# Shaping an antibody against a response regulatory domain

The target is a response regulatory domain-containing protein from Planctomycetota, possibly just one domain of it: MSMKIMIVDPDWYFLSQARGILEDCGHQVAQQSDPAEAMERAAQWRPDVILANVELPEVSDGELLGQFAAIRPRPAILLVSALDRFDKAWHAWQRGGDEVLFKPILHPSELHVAIRVARENALCPEKRPAADRFPLAISA

The starting binder is an antibody Fv: VH: EVQLLESGGGLVQPGGSLRLSCAASGFTFSKHIMTWVRQAPGKGLEWVSSIQPGSSKTYYADSVKGRFTISRDNSKNTLYLQMNSLRAEDTAVYYCAKEPGIIGGTYTDGLWGRGTLVTVSS VL: DIQMTQSPSSLSASVGDRVTITCRASQSISLQLNWYQQKPGKAPKLLIYAASNLQSGVPSRFSGSGSGTDFTLTISSLQPEDFATYYCQQYFEIPLTFGQGTKLEIK

Co-folded model of the target and the binder:
């Protein structure tokens, strides 16, 4: 099933890799490196899924996540984080998002599974995982 | 077998132009990030330009912006670098590179071509 | 821009030695670091992708480790064919940048 997927991440390599994986399955991909324009574009294009980089201040403080969640129909929100940024991923997770994907992607199934889980969680928000998803960030 | 073969290098005067080509085979060219890297004689490696798969989004080093244009023809499996307003400091071996990547559930290794020499001299 | 600093700039070693080359980034690049080997007159060859993942056909004596800013390439038992120049390269952000190289010579 073809989906519209918007990626809000300035990471040139992740954008290139994710686009290749998703377009290979027939999905439509829009890249938006600038979070200042991301909400307007999302409201117009109405993606099924939004990937949002947690290192962006607008994502980590939850402002943009709240705006995305207000779009109708509601997109699934997949948080994207570098592996050594557990603190920023945890901070953003406390403020929203439907699933977390950690970079780098070493197998395409990681991205496809994360999107599927994010879509399921967006339908059932009471299932959001607790702090045990981020044990290293909490115990540090 | 995955192969990259650069061509189009040569001797050119300052201010001149050259177009480099990189013929690709053995992988799904349109799905991969392609990159140009150069190496001046006796010097290290310098990134020049990259192009995304399937989108024509391009990236340039500041030293070449406005003078060089990366492009690809996915129907011919060929990467290009148009170099205009050439300067002596552009003298280098130019390498075509396929970035490592994941296509259709399969990871493929990165690979570099053998390079083509560009000499900019009066 | 992210500067990549390799250490040492050159190294002399004997066949059979354990060799360690380090690469330091001026800011965190997570795991987005490649290692290359270049022999004289030849193109660079990618050895390691994403800090620690060996490319196909690369001997298991090569290994990579590290994350964030500090990365290490290790050759556990040096072979004659390993004498070359080694480069690290970050691909976290544009412009992509390489270390200045480490020349590994026979003692």
């Amino acid at each position: 099933m073809s989906m519209k997927i918007m990626i809000v991440d300035p990471d040139w390599y992740f954008l290139s890799q994710a686009r290749g994986i998703l377009e290979d399955c027939g999905h439509q991909v829009a890249q938006q490196s600038d979070p200042a324009e991301a909400m307007e574009r999302a409201a117009q294009w109405r993606p099924d899924v939004i990937l949002a980089n947690v290192e962006l201040p607008e994502v980590s403080d939850g402002e943009l996540l709240g705006q995305f969640a207000a779009i109708r129909p509601r997109p699934a929100i997949l948080l994207v984080s570098a592996l050594d940024r557990f603190d920023k991923a945890w901070h953003a997770w406390q403020r929203g998002g439907d699933e977390v994907l950690f970079k780098p992607i070493l197998h395409p199934s990681e991205l496809h599974v994360a999107i599927r889980v994010a879509r399921e969680n967006a339908l059932c928000p009471e299932k959001r995982p607790a702090a045990d998803r981020f044990p290293l960030a909490i115990s540090a | 077998e995955v192969q990259l073969l650069e061509s189009g290098g040569g001797l050119v005067q300052p201010g001149g132009s050259l177009r480099l080509s990189c013929a690709a085979s053995g992988f799904t060219f349109s799905k991969h990030i392609m990159t140009w890297v150069r190496q001046a004689p006796g010097k290290g490696l310098e990134w020049v330009s990259s192009i995304q798969p399937g989108s024509s989004k391009t990236y340039y080093a500041d030293s070449v912006k406005g003078r060089f244009t990366i492009s690809r023809d996915n129907s011919k499996n060929t990467l290009y670098l148009q170099m205009n307003s050439l300067r002596a400091e552009d003298t280098a071996v130019y390498y075509c590179a396929k970035e490592p990547g994941i296509i259709g559930g399969t990871y493929t290794d990165g690979l570099w071509g053998r390079g083509t020499l560009v000499t900019v001299s009066s | 821009d992210i500067q990549m600093t390799q250490s040492p700039s050159s190294l002399s070693a004997s066949v059979g030695d354990r060799v360690t080359i380090t690469c330091r980034a001026s800011q965190s690049i997570s795991l987005q670091l490649n290692w290359y080997q270049q022999k004289p007159g030849k193109a660079p060859k990618l050895l390691i992708y994403a800090a620690s993942n060996l490319q196909s056909g690369v001997p298991s004596r090569f290994s990579g480790s590290g994350s964030g800013t500090d990365f290490t390439l290790t050759i556990s038992s040096l072979q004659p064919e390993d004498f070359a120049t080694y480069y690290c390269q970050q691909y976290f952000e544009i412009p992509l940048t390489f270390g200045q190289g480490t020349k590994l010579e026979i003692k």

The site includes helical residues W12, Y13, S16, Q17 and R19 through D24, with loops around D11, E55, D84 and L106. Residues without a heavy-chain or light-chain label belong to the target, and numbering is sequential along each chain.

All structures and outcomes here are computed, not measured. Each variant is built on and compared with the reference, the best design so far.

## Variant 1

Are heavy-chain Q to S at position 52 and I to M at position 102 predicted to strengthen binding? No, it gets much weaker. In the reference, heavy-chain Q52 (CDR-H2) hydrogen-bonds to S16 and Q31, while heavy-chain I102 (CDR-H3) rests against I21 and I105 through P108. Serine may be too short to replace glutamine, but the variant cannot be placed reliably.

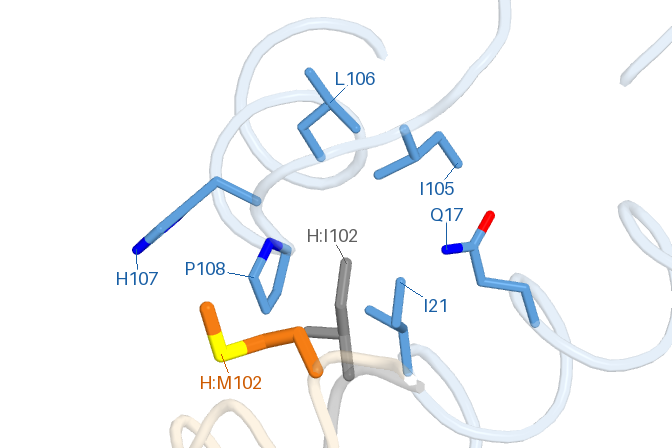
Heavy-chain I to M at position 102, overlaid on the reference pose near I21 and L106, with the old side chain gray, the new orange and target residues blue. In every panel, a dashed line is a polar contact in that particular model; the text follows the consensus of the predictions, so the two can differ.

## Variant 2

Is the variant with heavy-chain G to A at position 105 and light-chain Y to L at position 91 predicted to bind worse? No, far better, and it becomes the reference. Light-chain L91 (CDR-L3) still packs against Y13, but its backbone hydrogen bond moves from W12 to Y13. Heavy-chain position 105 only grazes P108 either way.

Elsewhere, light-chain Q32 gains a hydrogen bond to D11 and heavy-chain I103 meets G20, while hydrogen bonds to D24 and D84 disappear. The smaller leucine may let the interface resettle.

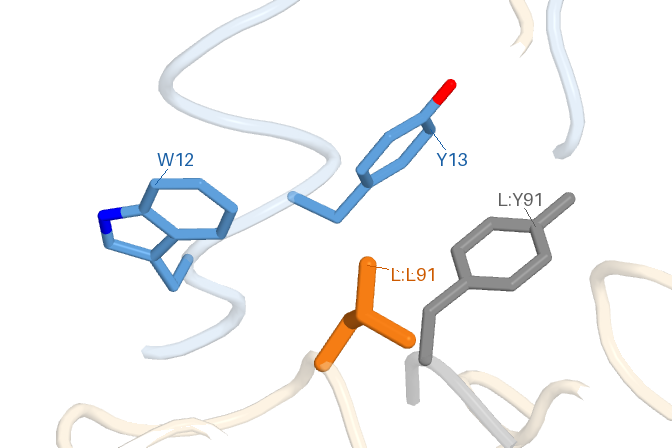
Light-chain Y to L at position 91, beside W12 and Y13.

## Variant 3

Would heavy-chain G to L at position 101 with light-chain N to W at position 53 be preferred? No, the reference is predicted to bind much better. The CDR-L2 tryptophan gains packing against L106, but the leucine merely brushes Q17, and neighboring CDR-H3 residues lose G20, I21 and I105. That loop may need glycine's flexibility.

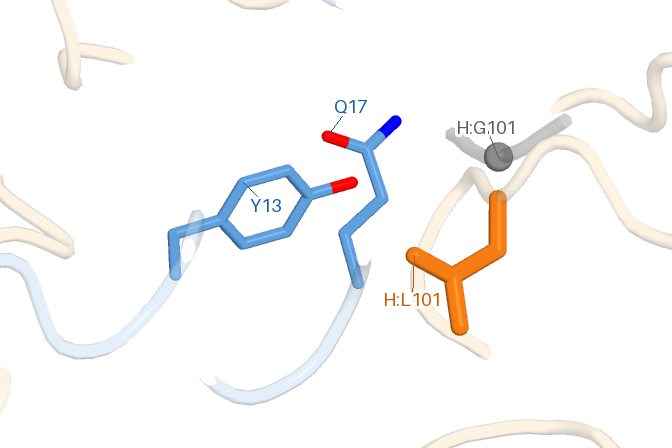
Heavy-chain G to L at position 101, beside Y13 and Q17.

## Variant 4

With heavy-chain G to N at position 101 and light-chain L to N at position 31, is predicted binding tightened or loosened? Greatly loosened. Heavy-chain N101 loses glycine's faint contact with Y13 and Q17. In CDR-L1, leucine's packing against A82 gives way to glancing contact with K103 and P104, suggesting that a polar amide suits this spot poorly.

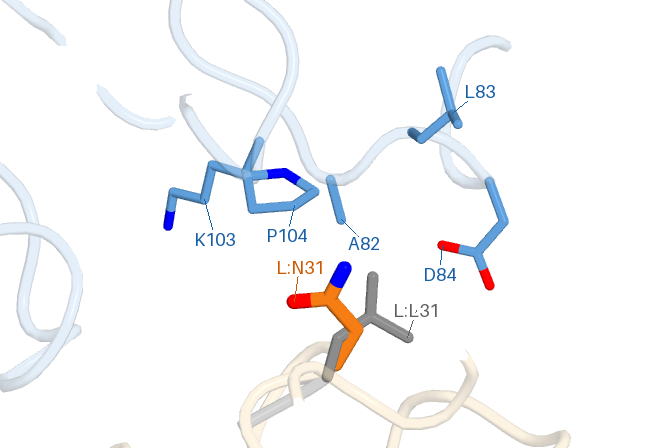
Light-chain L to N at position 31, near A82, K103 and P104.

## Variant 5

Do heavy-chain K to R at position 57 and light-chain E to R at position 93 make a better or worse binder? A better one in the model, and both are carried forward. Where lysine only skimmed R19 and Q31, heavy-chain R57 (CDR-H2) forms a salt bridge with E23 and packs against R19. The bridge plausibly outweighs the nearby like charge. Light-chain position 93 remains marginal to W12.

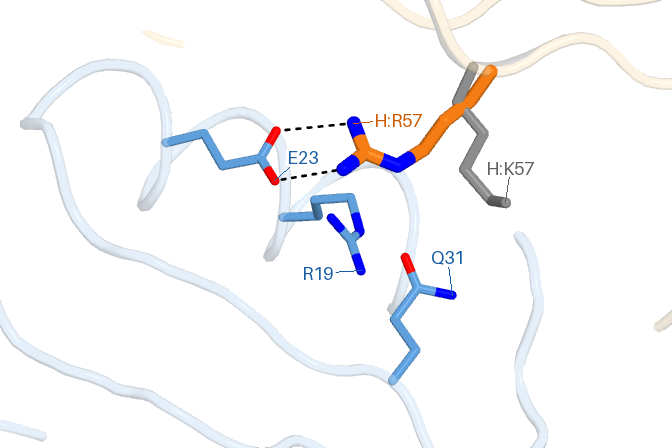
Heavy-chain K to R at position 57, near R19, E23 and Q31.

## Variant 6

Do heavy-chain S to H at position 50 and light-chain F to T at position 92 strengthen predicted binding? No, it weakens sharply, with no dependable pose. Heavy-chain S50 lies against W12, where histidine may not fit. Light-chain F92 covers P10 and D11 and shares a backbone hydrogen bond with W12; threonine offers much less surface.

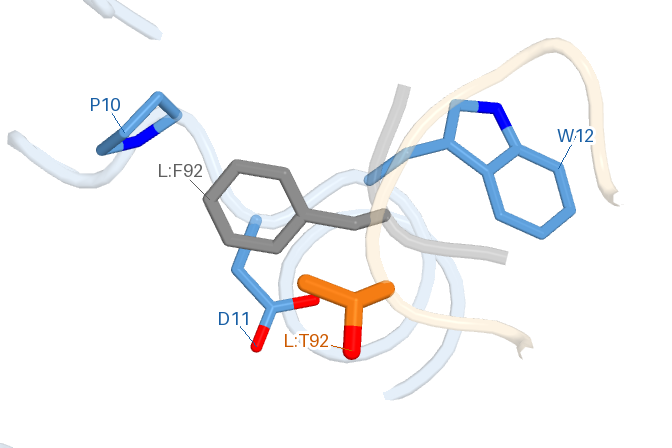
Light-chain F to T at position 92, beside P10, D11 and W12.

## Variant 7

Is the variant with heavy-chain G to H at position 104 and light-chain L to E at position 91 expected to bind worse? Yes, far worse, and its placement is uncertain. The glycine only skirts P108, but the leucine packs against Y13, where a partly buried charge would probably be costly.

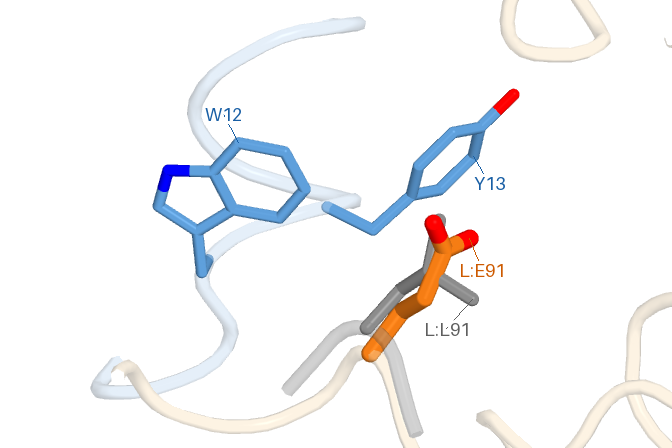
Light-chain L to E at position 91, beside W12 and Y13.

## Variant 8

Would heavy-chain Y to M at position 107 with light-chain S to A at position 30 be preferred? No, the reference binds better in the model. Alanine lacks the hydroxyl that bonds light-chain S30 to E55. Heavy-chain position 107 makes no lasting contact either way, though CDR-H3 loses packing against Q17, G20 and I21.

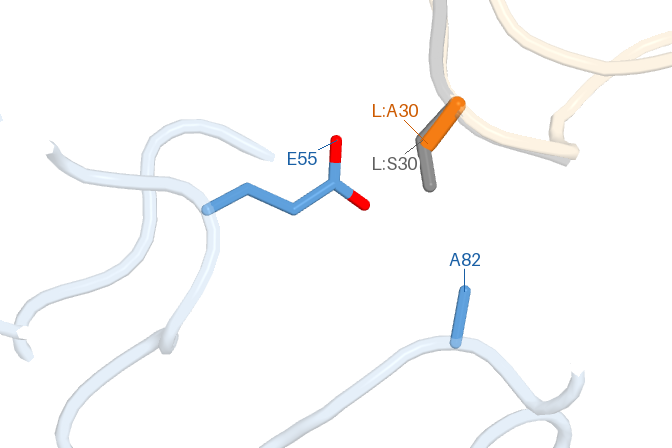
Light-chain S to A at position 30, near E55 and A82.

## Variant 9

With heavy-chain Y to N at position 59 and I to S at position 102, is predicted binding tightened or loosened? Tightened, giving a new reference. Heavy-chain N59 (CDR-H2) hydrogen-bonds to W12, which tyrosine only packed against. Heavy-chain S102 gives up isoleucine's packing against Q17, I21, I105, L106 and P108. The new bond may compensate, but neither replacement is tested alone.

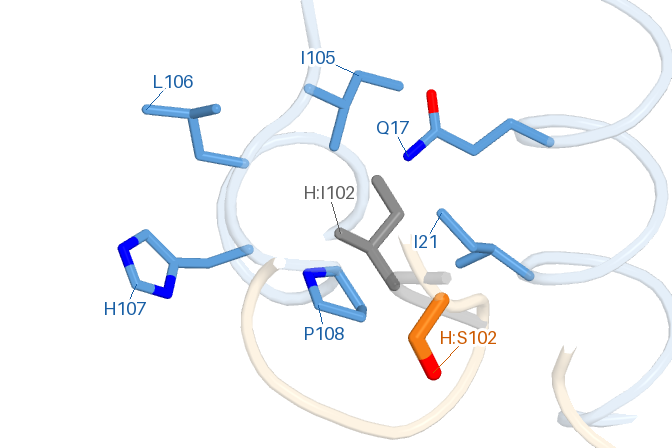
Heavy-chain I to S at position 102, near Q17, I21 and P108.

## Variant 10

Do heavy-chain I to M at position 33 and light-chain L to Y at position 31 make a better or worse binder? A worse one, by prediction. In CDR-H1, methionine trades packing against Y13 and S16 for W12, while the tyrosine keeps leucine's A82 contact. Isoleucine's branched shape may fit the helix better.

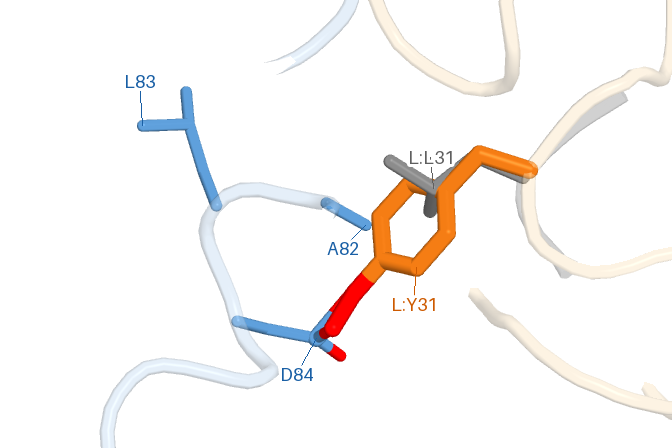
Light-chain L to Y at position 31, near A82, L83 and D84.

## Variant 11

Do light-chain L to M at position 91 and L to Y at position 96 strengthen computed binding? No, it is much weaker, and no convincing pose emerges. These CDR-L3 leucines sit against Y13 and W12 respectively, so longer or bulkier side chains may crowd the two rings.

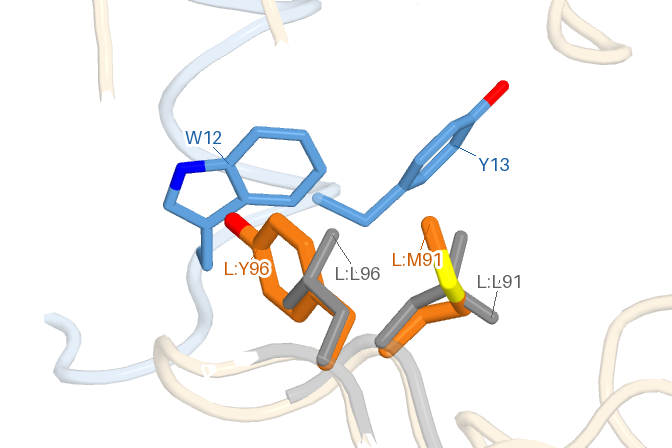
Light-chain L to M at position 91 and L to Y at position 96, overlaid on the reference pose beside W12 and Y13.

## Variant 12

Is the variant with heavy-chain I to V at position 33 and I to Y at position 103 predicted to bind worse? Yes, worse. The shorter valine loses Y13 and hardly reaches S16. The tyrosine meets Q17 instead of G20, I21 and D24. Both replacements seem to sacrifice a close fit along the helix.

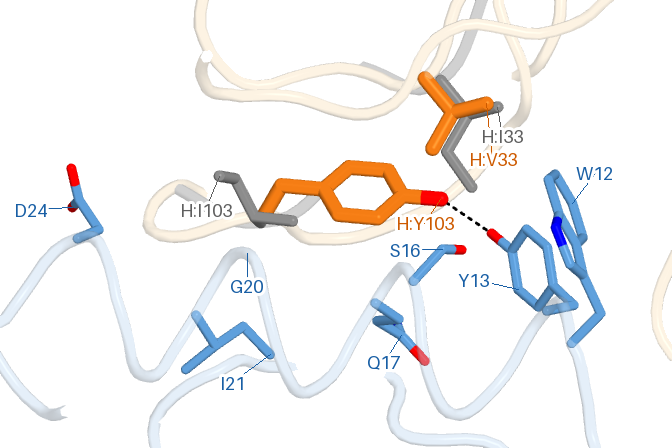
Heavy-chain I to V at position 33 and I to Y at position 103, near Y13, S16, Q17 and I21.

## Variant 13

Would heavy-chain A to L at position 105 with light-chain Y to K at position 49 be preferred? No, the reference is expected to bind better. The alanine's faint contact with P108 vanishes, as do the framework tyrosine's with P104 and L106. Such small losses do not clearly explain the result.

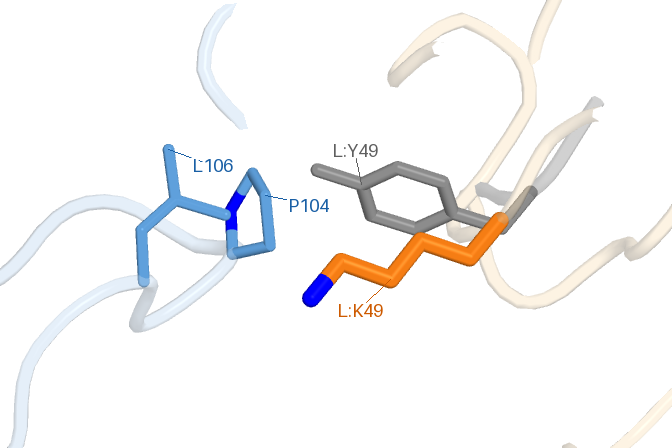
Light-chain Y to K at position 49, near P104 and L106.

## Variant 14

With heavy-chain N to Y at position 59 and light-chain L to Y at position 91, is modelled binding tightened or loosened? Much loosened. Both restored tyrosines pack against the target, but the hydrogen bonds to W12 and the Y13 backbone are lost. Heavy-chain I103 also leaves G20, I21 and D24, suggesting that the added bulk shifts the binder.

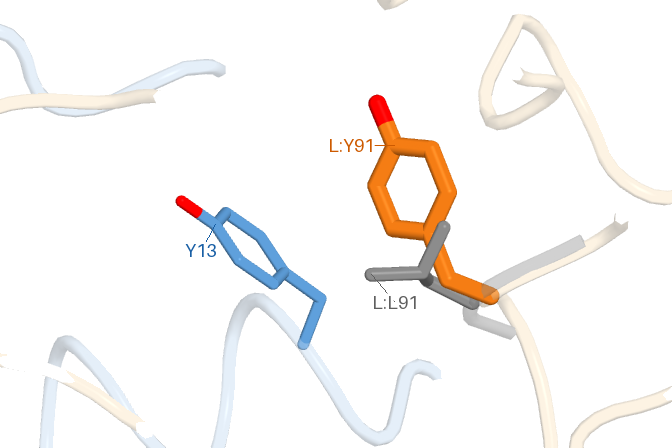
Light-chain L to Y at position 91, beside Y13.

## Variant 15

Do light-chain R to L at position 93 and L to Y at position 96 make a better or worse binder? A far worse one in the prediction, with no trustworthy pose. The arginine only brushes W12, whereas light-chain L96 packs against it. Tyrosine at position 96 also appears in variant 11, making crowding there the likelier cause.

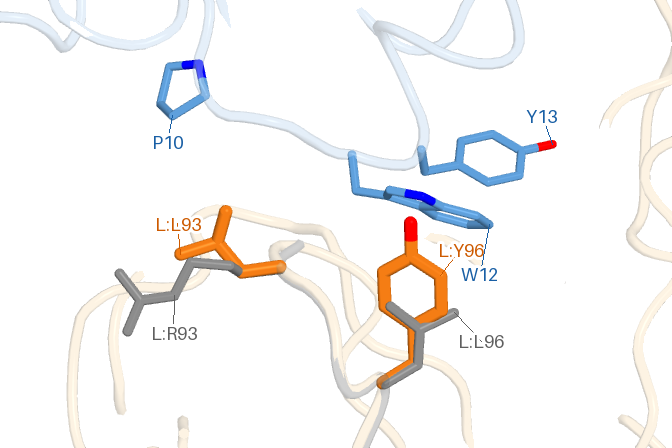
Light-chain R to L at position 93 and L to Y at position 96, overlaid on the reference pose near P10, W12 and Y13.

## Variant 16

Do heavy-chain I to A at position 33 and P to E at position 100 strengthen predicted binding? No, it drops steeply, and the pose is unresolved. Alanine is probably too small to cover Y13 and S16. Removing proline may also relax the CDR-H3 backbone that hydrogen-bonds to Y13.

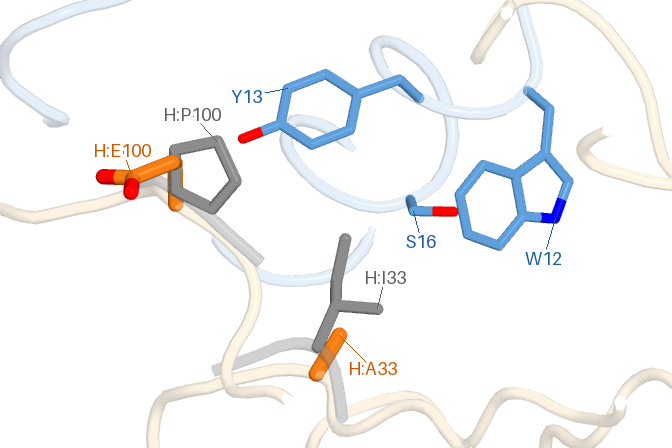
Heavy-chain I to A at position 33 and P to E at position 100, overlaid on the reference pose near W12, Y13 and S16.

## Variant 17

Is the variant with heavy-chain R to K at position 57 and light-chain L to Y at position 91 predicted to bind worse? Yes, much worse. Lysine hydrogen-bonds to Q31 instead of pairing with E23, and tyrosine again lacks the backbone bond to Y13. A new bond from heavy-chain S102 to the L106 backbone apparently cannot compensate.

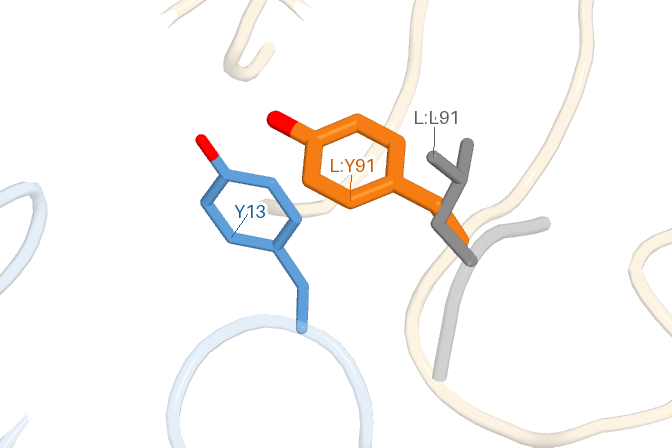
Light-chain L to Y at position 91, beside Y13.

## What this target wants

The best design is variant 9, which includes the replacements from variants 2 and 5 and is predicted to bind far better than the start: VH: EVQLLESGGGLVQPGGSLRLSCAASGFTFSKHIMTWVRQAPGKGLEWVSSIQPGSSRTNYADSVKGRFTISRDNSKNTLYLQMNSLRAEDTAVYYCAKEPGSIGATYTDGLWGRGTLVTVSS VL: DIQMTQSPSSLSASVGDRVTITCRASQSISLQLNWYQQKPGKAPKLLIYAASNLQSGVPSRFSGSGSGTDFTLTISSLQPEDFATYYCQQLFRIPLTFGQGTKLEIK

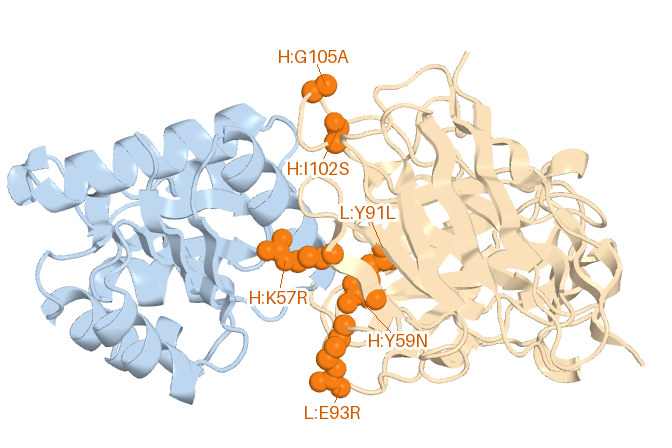
The final complex, with the target pale blue, the binder pale orange and changed side chains as orange spheres.

Because replacements come in pairs, individual preferences remain inferences. The predictions favor a close fit around W12 and Y13: leucines at light-chain 91 and 96, phenylalanine at light-chain 92, and heavy-chain I33, S50, P100 and hydrogen-bonding N59.

Along the helix, they favor heavy-chain Q52 bonding to S16, I103 against G20 and I21, and positive charges at heavy-chain 57 (arginine) and 31 (lysine) facing E23 and D24. Light-chain S30 and Q32 supply hydrogen bonds to E55 and D11, with light-chain L31 against A82. Hydrophobic bulk at heavy-chain 102 appears dispensable.

The predictions argue against tyrosine at light-chain 91 or 96, a charge against Y13, shrinking heavy-chain I33, and replacing heavy-chain G101 with leucine or asparagine.